# Mutating a minibinder against biotin carboxyl carrier protein

The target is the bacterial biotin carboxyl carrier protein of acetyl-CoA carboxylase.

Target sequence: MDLEKIEGLVRIMEGSSLKTMKLRDGEFEISMSKLDNAPVLASPGLPAFPGYSGAGSATAEGKESAAAGEEQEDLEFHITSPIVGTFYSAAGPDIPAYVKVGDRVRAGDTVCIVEAMKMMNEITADYDCEIEAVLVSNEQKVEYGQPLFRVKKL

Starting binder: GPPSRRQLRRVIRYMEERREEFYRLLERDYERAFIQVLNLAARYSPEPGSFEIDLRGFRPAPGASPDDQIMVIGAIAYDQLLHELREALRRQ

Computed backbone of the complex, before any changes:
């Protein structure tokens, strides 16, 4: 997380009526809050700001997946789109696709592009997995939360 | 208190109807657009005054400026909030 980006997000939150904003990226989380308490620093080396809280105290608490709700547990795992845009399987024409069925990927590996806001954004795997199916076609428009790949978590 | 079903339907319709306008504003003035999303979240989020943006493995385009990265996060936030409000309505 880049300091200039964080400063911009703080400025945006300060201009709004929201009291707490959290940004989650996998197991990493940054929390920013307006003044009731000074937030605890999340990362070594970042100064404490009013309305800023790093993710240090929010170590991934794999807090009980507690809601053993009565919902049928779905054992299928997917990589989904976080944004509305256009799906591309590769970084460009004449470049091989990032992944194909049967590939094993590690957490952080790029699996595709979703072009949004004229930006070629990379989508990464959040965990080690094997690609079981590609659920969308190259150049297909995709919605927020739409499954792009079915995967087997490793 | 939490928003009523009528309030949820109204804000969902509002967001659906102006989605393209929001994206145009986001491109021209992402700070102003993003602030609008956060104000909606402050009023209608199930968690009082709190909103969490989940990037879901998003990685900014190589070479994207901090401004462009924030712009794209604003788009993520808008569509995520809309999704959460639809889910909140469905549960009521």
């Amino acid at each position: 997380m880049d300091l200039e980006k964080i400063e911009g997000l703080v400025r945006i939150m300060e201009g709004s009526s929201l009291k707490t904003m959290k940004l989650r990226d996998g197991e990493f989380e940054i929390s920013m809050s307006k003044l009731d308490n000074a937030p605890v620093l999340a990362s070594p080396g970042l100064p404490a700001f009013p309305g800023y809280s790093g993710a240090g105290s929010a170590t991934a608490e794999g807090k009980e997946s507690a809601a053993a709700g009565e919902e049928q547990e779905d054992l299928e795992f997917h990589i989904t789109s976080p944004i509305v845009g256009t799906f591309y399987s590769a970084a460009g024409p004449d470049i091989p696709a990032y992944v194909k069925v049967g590939d094993r990927v590690r957490a952080g590996d790029t699996v595709c592009i979703v072009e949004a806001m004229k930006m070629m954004n990379e989508i990464t795997a959040d965990y080690d997995c094997e690609i079981e199916a590609v659920l969308v076609s190259n150049e297909q428009k995709v919605e927020y939360g739409q499954p792009l790949f079915r995967v087997k978590k490793l | 208190g939490p928003p009523s079903r009528r309030q949820l339907r109204r804000v969902i319709r509002y967001m659906e109807e102006r989605r393209e306008e929001f994206y145009r504003l986001l491109e021209r003035d992402y700070e102003r657009a993003f602030i609008q999303v956060l104000n909606l979240a402050a009023r209608y989020s199930p968690e009082p005054g709190s909103f969490e943006i989940d990037l879901r493995g998003f990685r900014p385009a190589p070479g994207a400026s901090p401004d462009d990265q924030i712009m794209v996060i604003g788009a993520i936030a808008y569509d995520q909030l809309l999704h959460e409000l639809r889910e909140a309505l469905r549960r009521q």

All structures and binding effects described here are computed predictions, and none has been measured.

## 1. A61Q and I70E

With binder mutations A61Q and I70E, computed binding falls sharply below that of the template, the best design so far (here the starting binder). Loop residue 61 keeps target M120 but loses M119. In helix 3, I70 rests against target K5, G8 and L9, whereas glutamate finds no stable partner. Lost nonpolar contact is a plausible cause, though either mutation could be responsible.

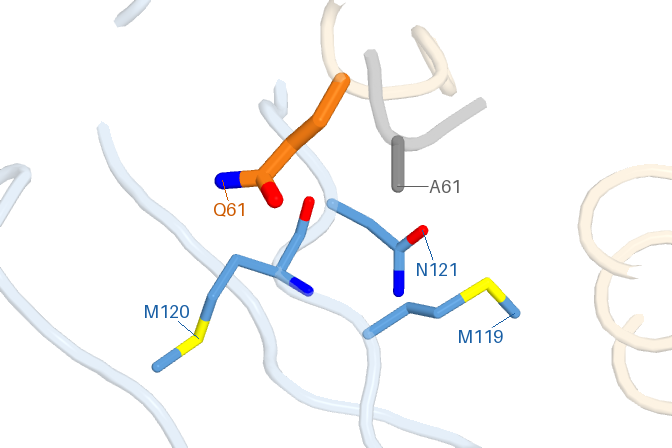
A61Q beside target M119, M120 and N121, with the old side chain gray, the new one orange and target residues blue. The close-ups each come from a single predicted structure, whose polar contacts are dashed; the text goes by what most predictions agree on, which may be fewer bonds.

## 2. D79I

D79I is predicted to impair binding. In helix 3, isoleucine retains aspartate's contact with target Y144 and also reaches V84. Added hydrophobic contact is therefore not enough, and this site may prefer a polar or acidic group.

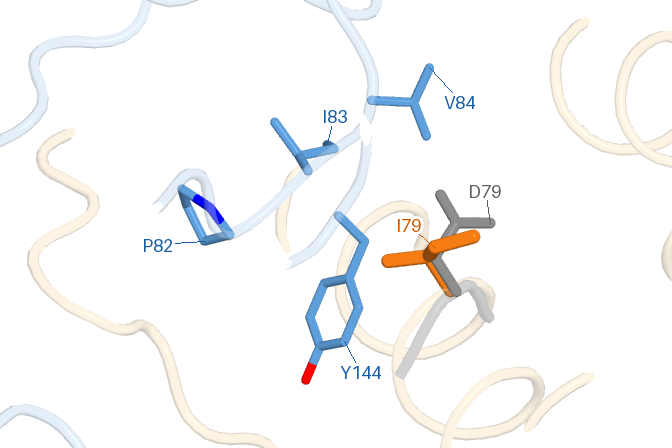
D79I with target P82, I83, V84 and Y144.

## 3. F34L and Q80Y

Computed binding goes down steeply for F34L with Q80Y. F34, in helix 2, covers target L9 and I12, but the smaller leucine reaches only I12. Position 80, in helix 3, meets target Y144 before and after. Poorer coverage of the target helix may explain the drop, but the tyrosine could also contribute.

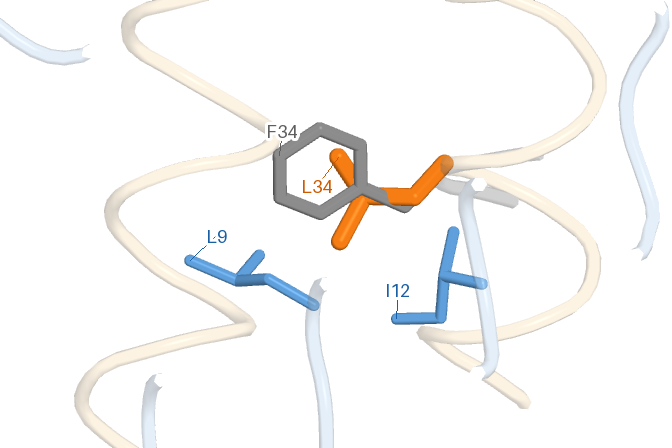
F34L with target L9 and I12.

## 4. L55E and F58A

The loop mutations L55E and F58A together lower computed binding. Residue 55 keeps its contact with target L23 and its backbone hydrogen bond to R24, but now brings a negative charge close to target D25. Residue 58 exchanges target N121 for P82. Charge repulsion and removal of the aromatic ring are both possible costs.

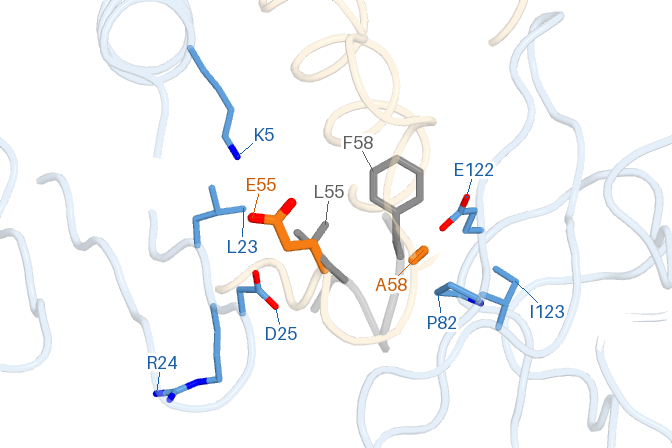
L55E and F58A with target residues including L23, R24, D25 and P82.

## 5. R56P and R59K

R56P with R59K leaves computed binding about level, and neither is kept. In this loop, proline gives up arginine's hydrogen bonds to target T80 and Y144. K59 loses the hydrogen bond to target G108 but preserves the salt bridge and backbone pairing with E122, which suggests that the lost bonds are dispensable.

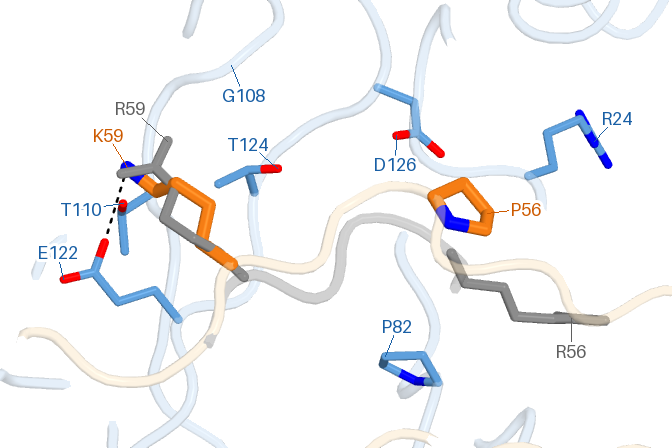
R56P and R59K with target residues including P82, G108, E122 and T124.

## 6. D79E

D79E is predicted to improve binding, and this mutant becomes the template. Glutamate, a methylene longer than aspartate, holds target Y144 and extends to V84. Elsewhere, binder A61 gains a backbone hydrogen bond to target N121. Isoleucine at 79 touched the same residues and fared worse, so the benefit probably depends on combining reach with a carboxylate.

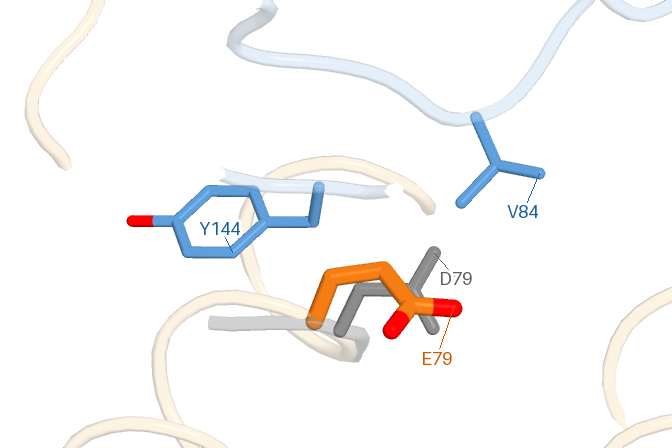
D79E with target V84 and Y144.

## 7. E52V and I70K

Computed binding goes down with E52V and I70K. On the binder's strand, valine keeps target K22 and touches R24, but cannot offer these basic residues a negative charge. K70 contacts target K5, G8 and L9 as isoleucine did, while placing a positive charge on a partly nonpolar surface. Either mismatch might matter; the contacts alone do not explain the decline.

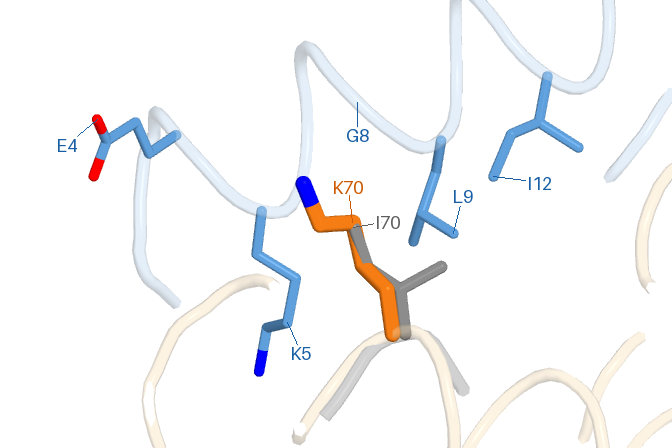
I70K with target E4, K5, G8, L9 and I12.

## 8. A61R and A75F

Combining A61R with A75F is predicted to impair binding severely. A61 nestles against target M119 and M120 and hydrogen-bonds to N121, whereas arginine only grazes M120. In helix 3, F75 reaches target I83, V84, A116 and M117, where alanine only brushed M117. Binder F58, V72 and E79 each lose contact, hinting that one or both bulky replacements crowd the interface.

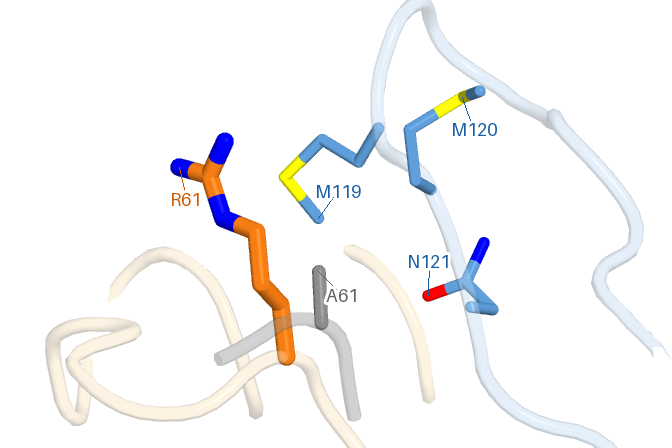
A61R with target M119, M120 and N121.

## 9. I76L

I76L reduces computed binding. In helix 3, leucine keeps target I83 and adds P82, but binder F58 loses I83, and binder A61 loses target M119 and N121. Moving the side chain's branch point may unsettle the binder loop that shares this surface.

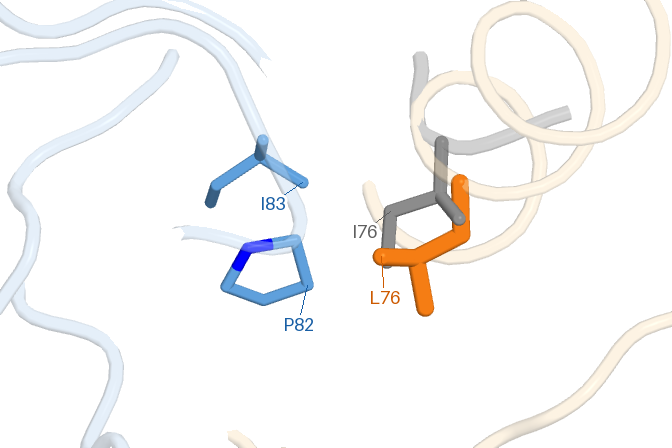
I76L with target P82 and I83.

## 10. F51E

Computed binding hardly moves with F51E, so the template stays. Like phenylalanine, glutamate touches target L18 and pairs through its backbone with T20 and K22. This strand position seems to work mainly through its main chain, which would explain why so drastic a swap is tolerated.

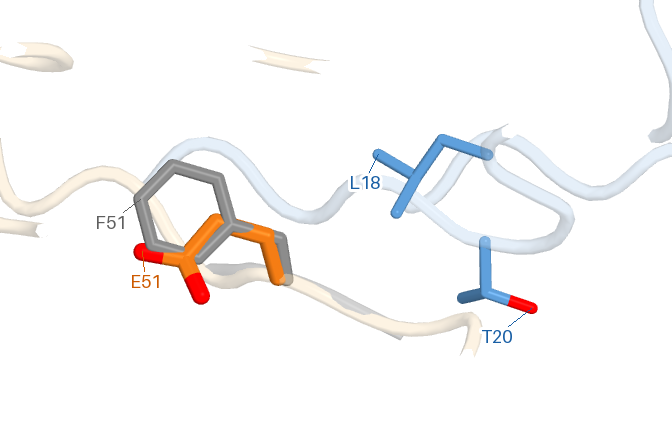
F51E with target L18 and T20.

## 11. N39D and V72M

Computed binding goes up with N39D and V72M, and both join D79E in the template. In helix 2, aspartate preserves asparagine's contact with target S16 and its hydrogen bonds to S17. In helix 3, methionine keeps valine's partners, target M117 and M119, and extends to I83 and A116. A long, flexible side chain plausibly fills this hydrophobic patch better, although neither mutation is tested alone.

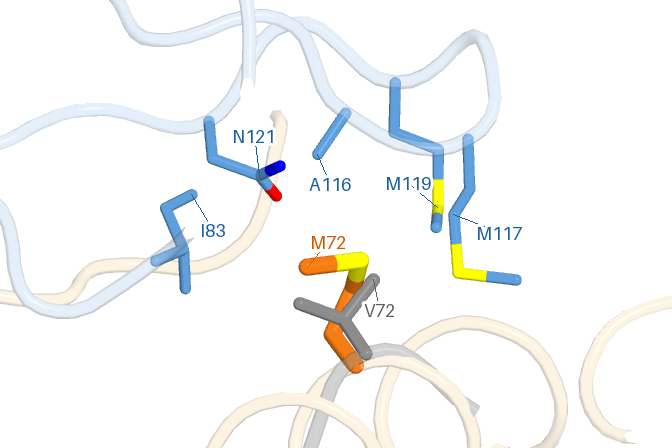
V72M with target I83, A116, M117, M119 and N121.

## 12. L38Q

L38Q is predicted to weaken binding. From helix 2, leucine sits among target I12, M13, S16, L18 and M21, of which glutamine retains only L18. Nearby binder F34 and I35 also lose contacts. A polar amide appears ill suited to this largely hydrophobic pocket.

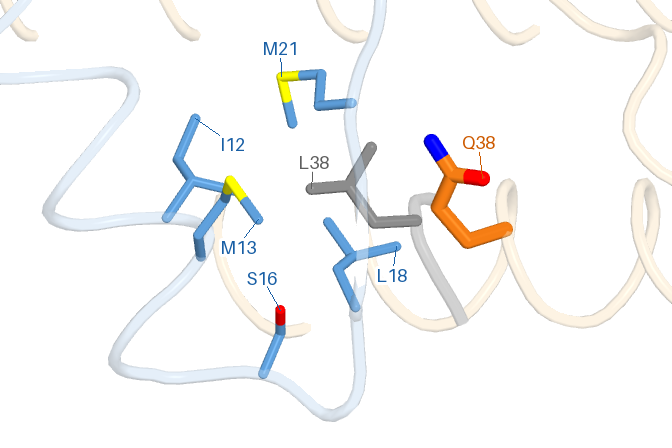
L38Q with target I12, M13, S16, L18 and M21.

## 13. R56K

R56K makes little difference to computed binding and is not adopted. In the current template, this loop arginine touches target G26 and lies near the like charge of R24; lysine instead meets P82 and Y144. Together with the earlier proline mutant, this suggests that little depends on this side chain.

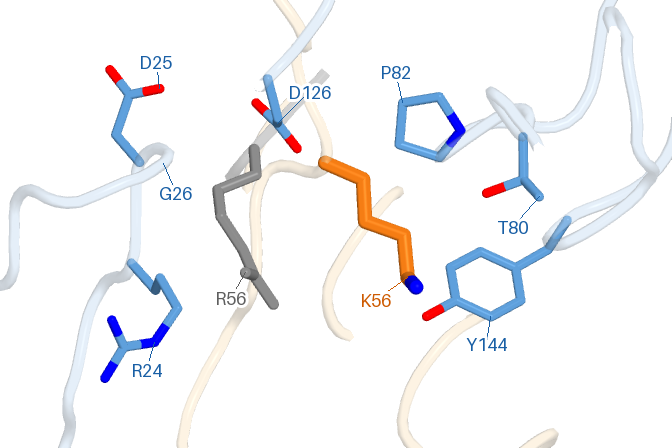
R56K with target residues including R24, G26, P82 and Y144.

## 14. I73E

With I73E, computed binding is essentially unchanged, and the template stands. This helix 3 position still touches target L23 and gains a salt bridge to K5. The ion pair may only repay the cost of stripping water from the carboxylate and giving up a hydrophobic side chain.

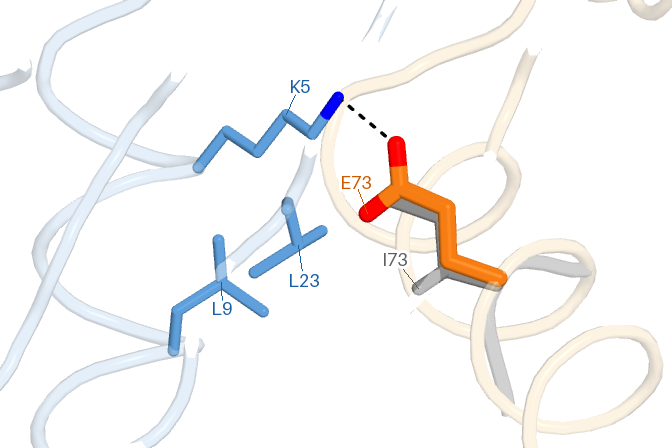
I73E with target K5, L9 and L23.

## 15. L38F

L38F lowers computed binding. Phenylalanine reaches the same target residues as leucine, but binder I35 loses target I12 and G15, and binder I53 loses target M21. The larger ring may push its neighbors away. Taken with the glutamine mutant, the pocket seems to select for both size and hydrophobicity.

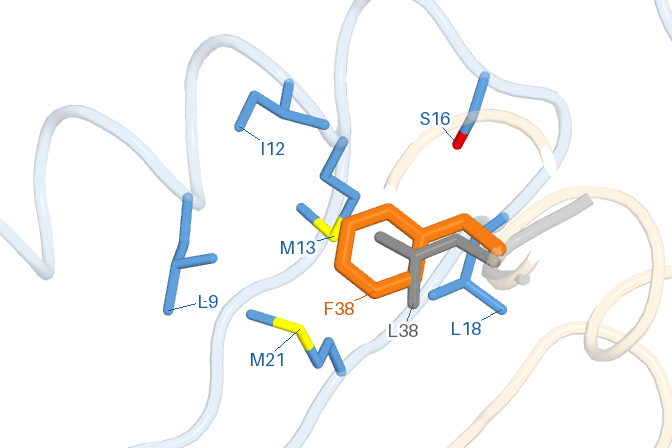
L38F, with the old binder laid onto the new pose, beside target L9, I12, M13, S16, L18 and M21.

## 16. S50T

S50T has no clear effect on computed binding and is not kept. On the binder's strand, serine only skims target L18 and T20, while threonine's extra methyl settles against T20. That contact is probably too modest to matter.

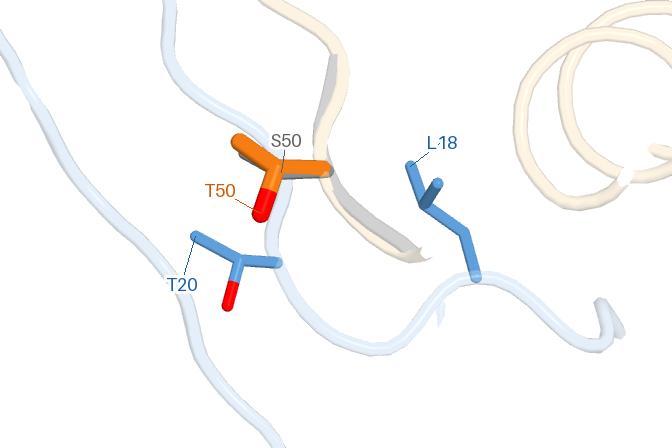
S50T with target L18 and T20.

## What the predictions favor

The best design is mutant 11, carrying N39D, V72M and D79E, and its predicted binding is far better than the starting binder's.

Final binder: GPPSRRQLRRVIRYMEERREEFYRLLERDYERAFIQVLDLAARYSPEPGSFEIDLRGFRPAPGASPDDQIMMIGAIAYEQLLHELREALRRQ

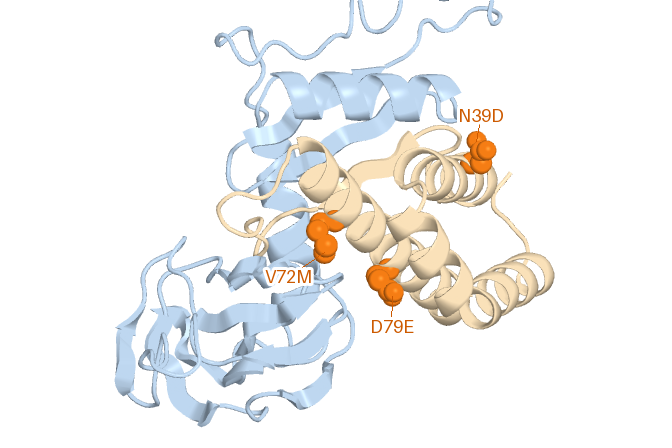
The final complex, with the target pale blue, the binder pale orange and side chains that differ from the start as orange spheres.

The predictions favor well-fitted hydrophobic side chains: leucine at binder position 38 in the pocket around target I12, L18 and M21, and isoleucine at 76 against target I83. Paired mutations suggest, less firmly, keeping F34 and I70 against the target helix, keeping A61 small, and using methionine at 72 beside target M117 and M119.

Among polar features, glutamate is favored at binder position 79, beside target V84 and Y144. The best model also retains hydrogen bonds from binder D39 to target S17, a salt bridge from binder R59 to target E122, and backbone pairing along target T20 to R24. Binder positions 50, 51, 56 and 73 tolerate the replacements tried.

The changes to avoid are polar or oversized residues at binder position 38, isoleucine at 79, leucine at 76 and, more tentatively, charge at 70, an acid near target D25, and bulk at 61 or 75. Extra contacts alone do not ensure better predicted binding, particularly when neighboring residues lose theirs.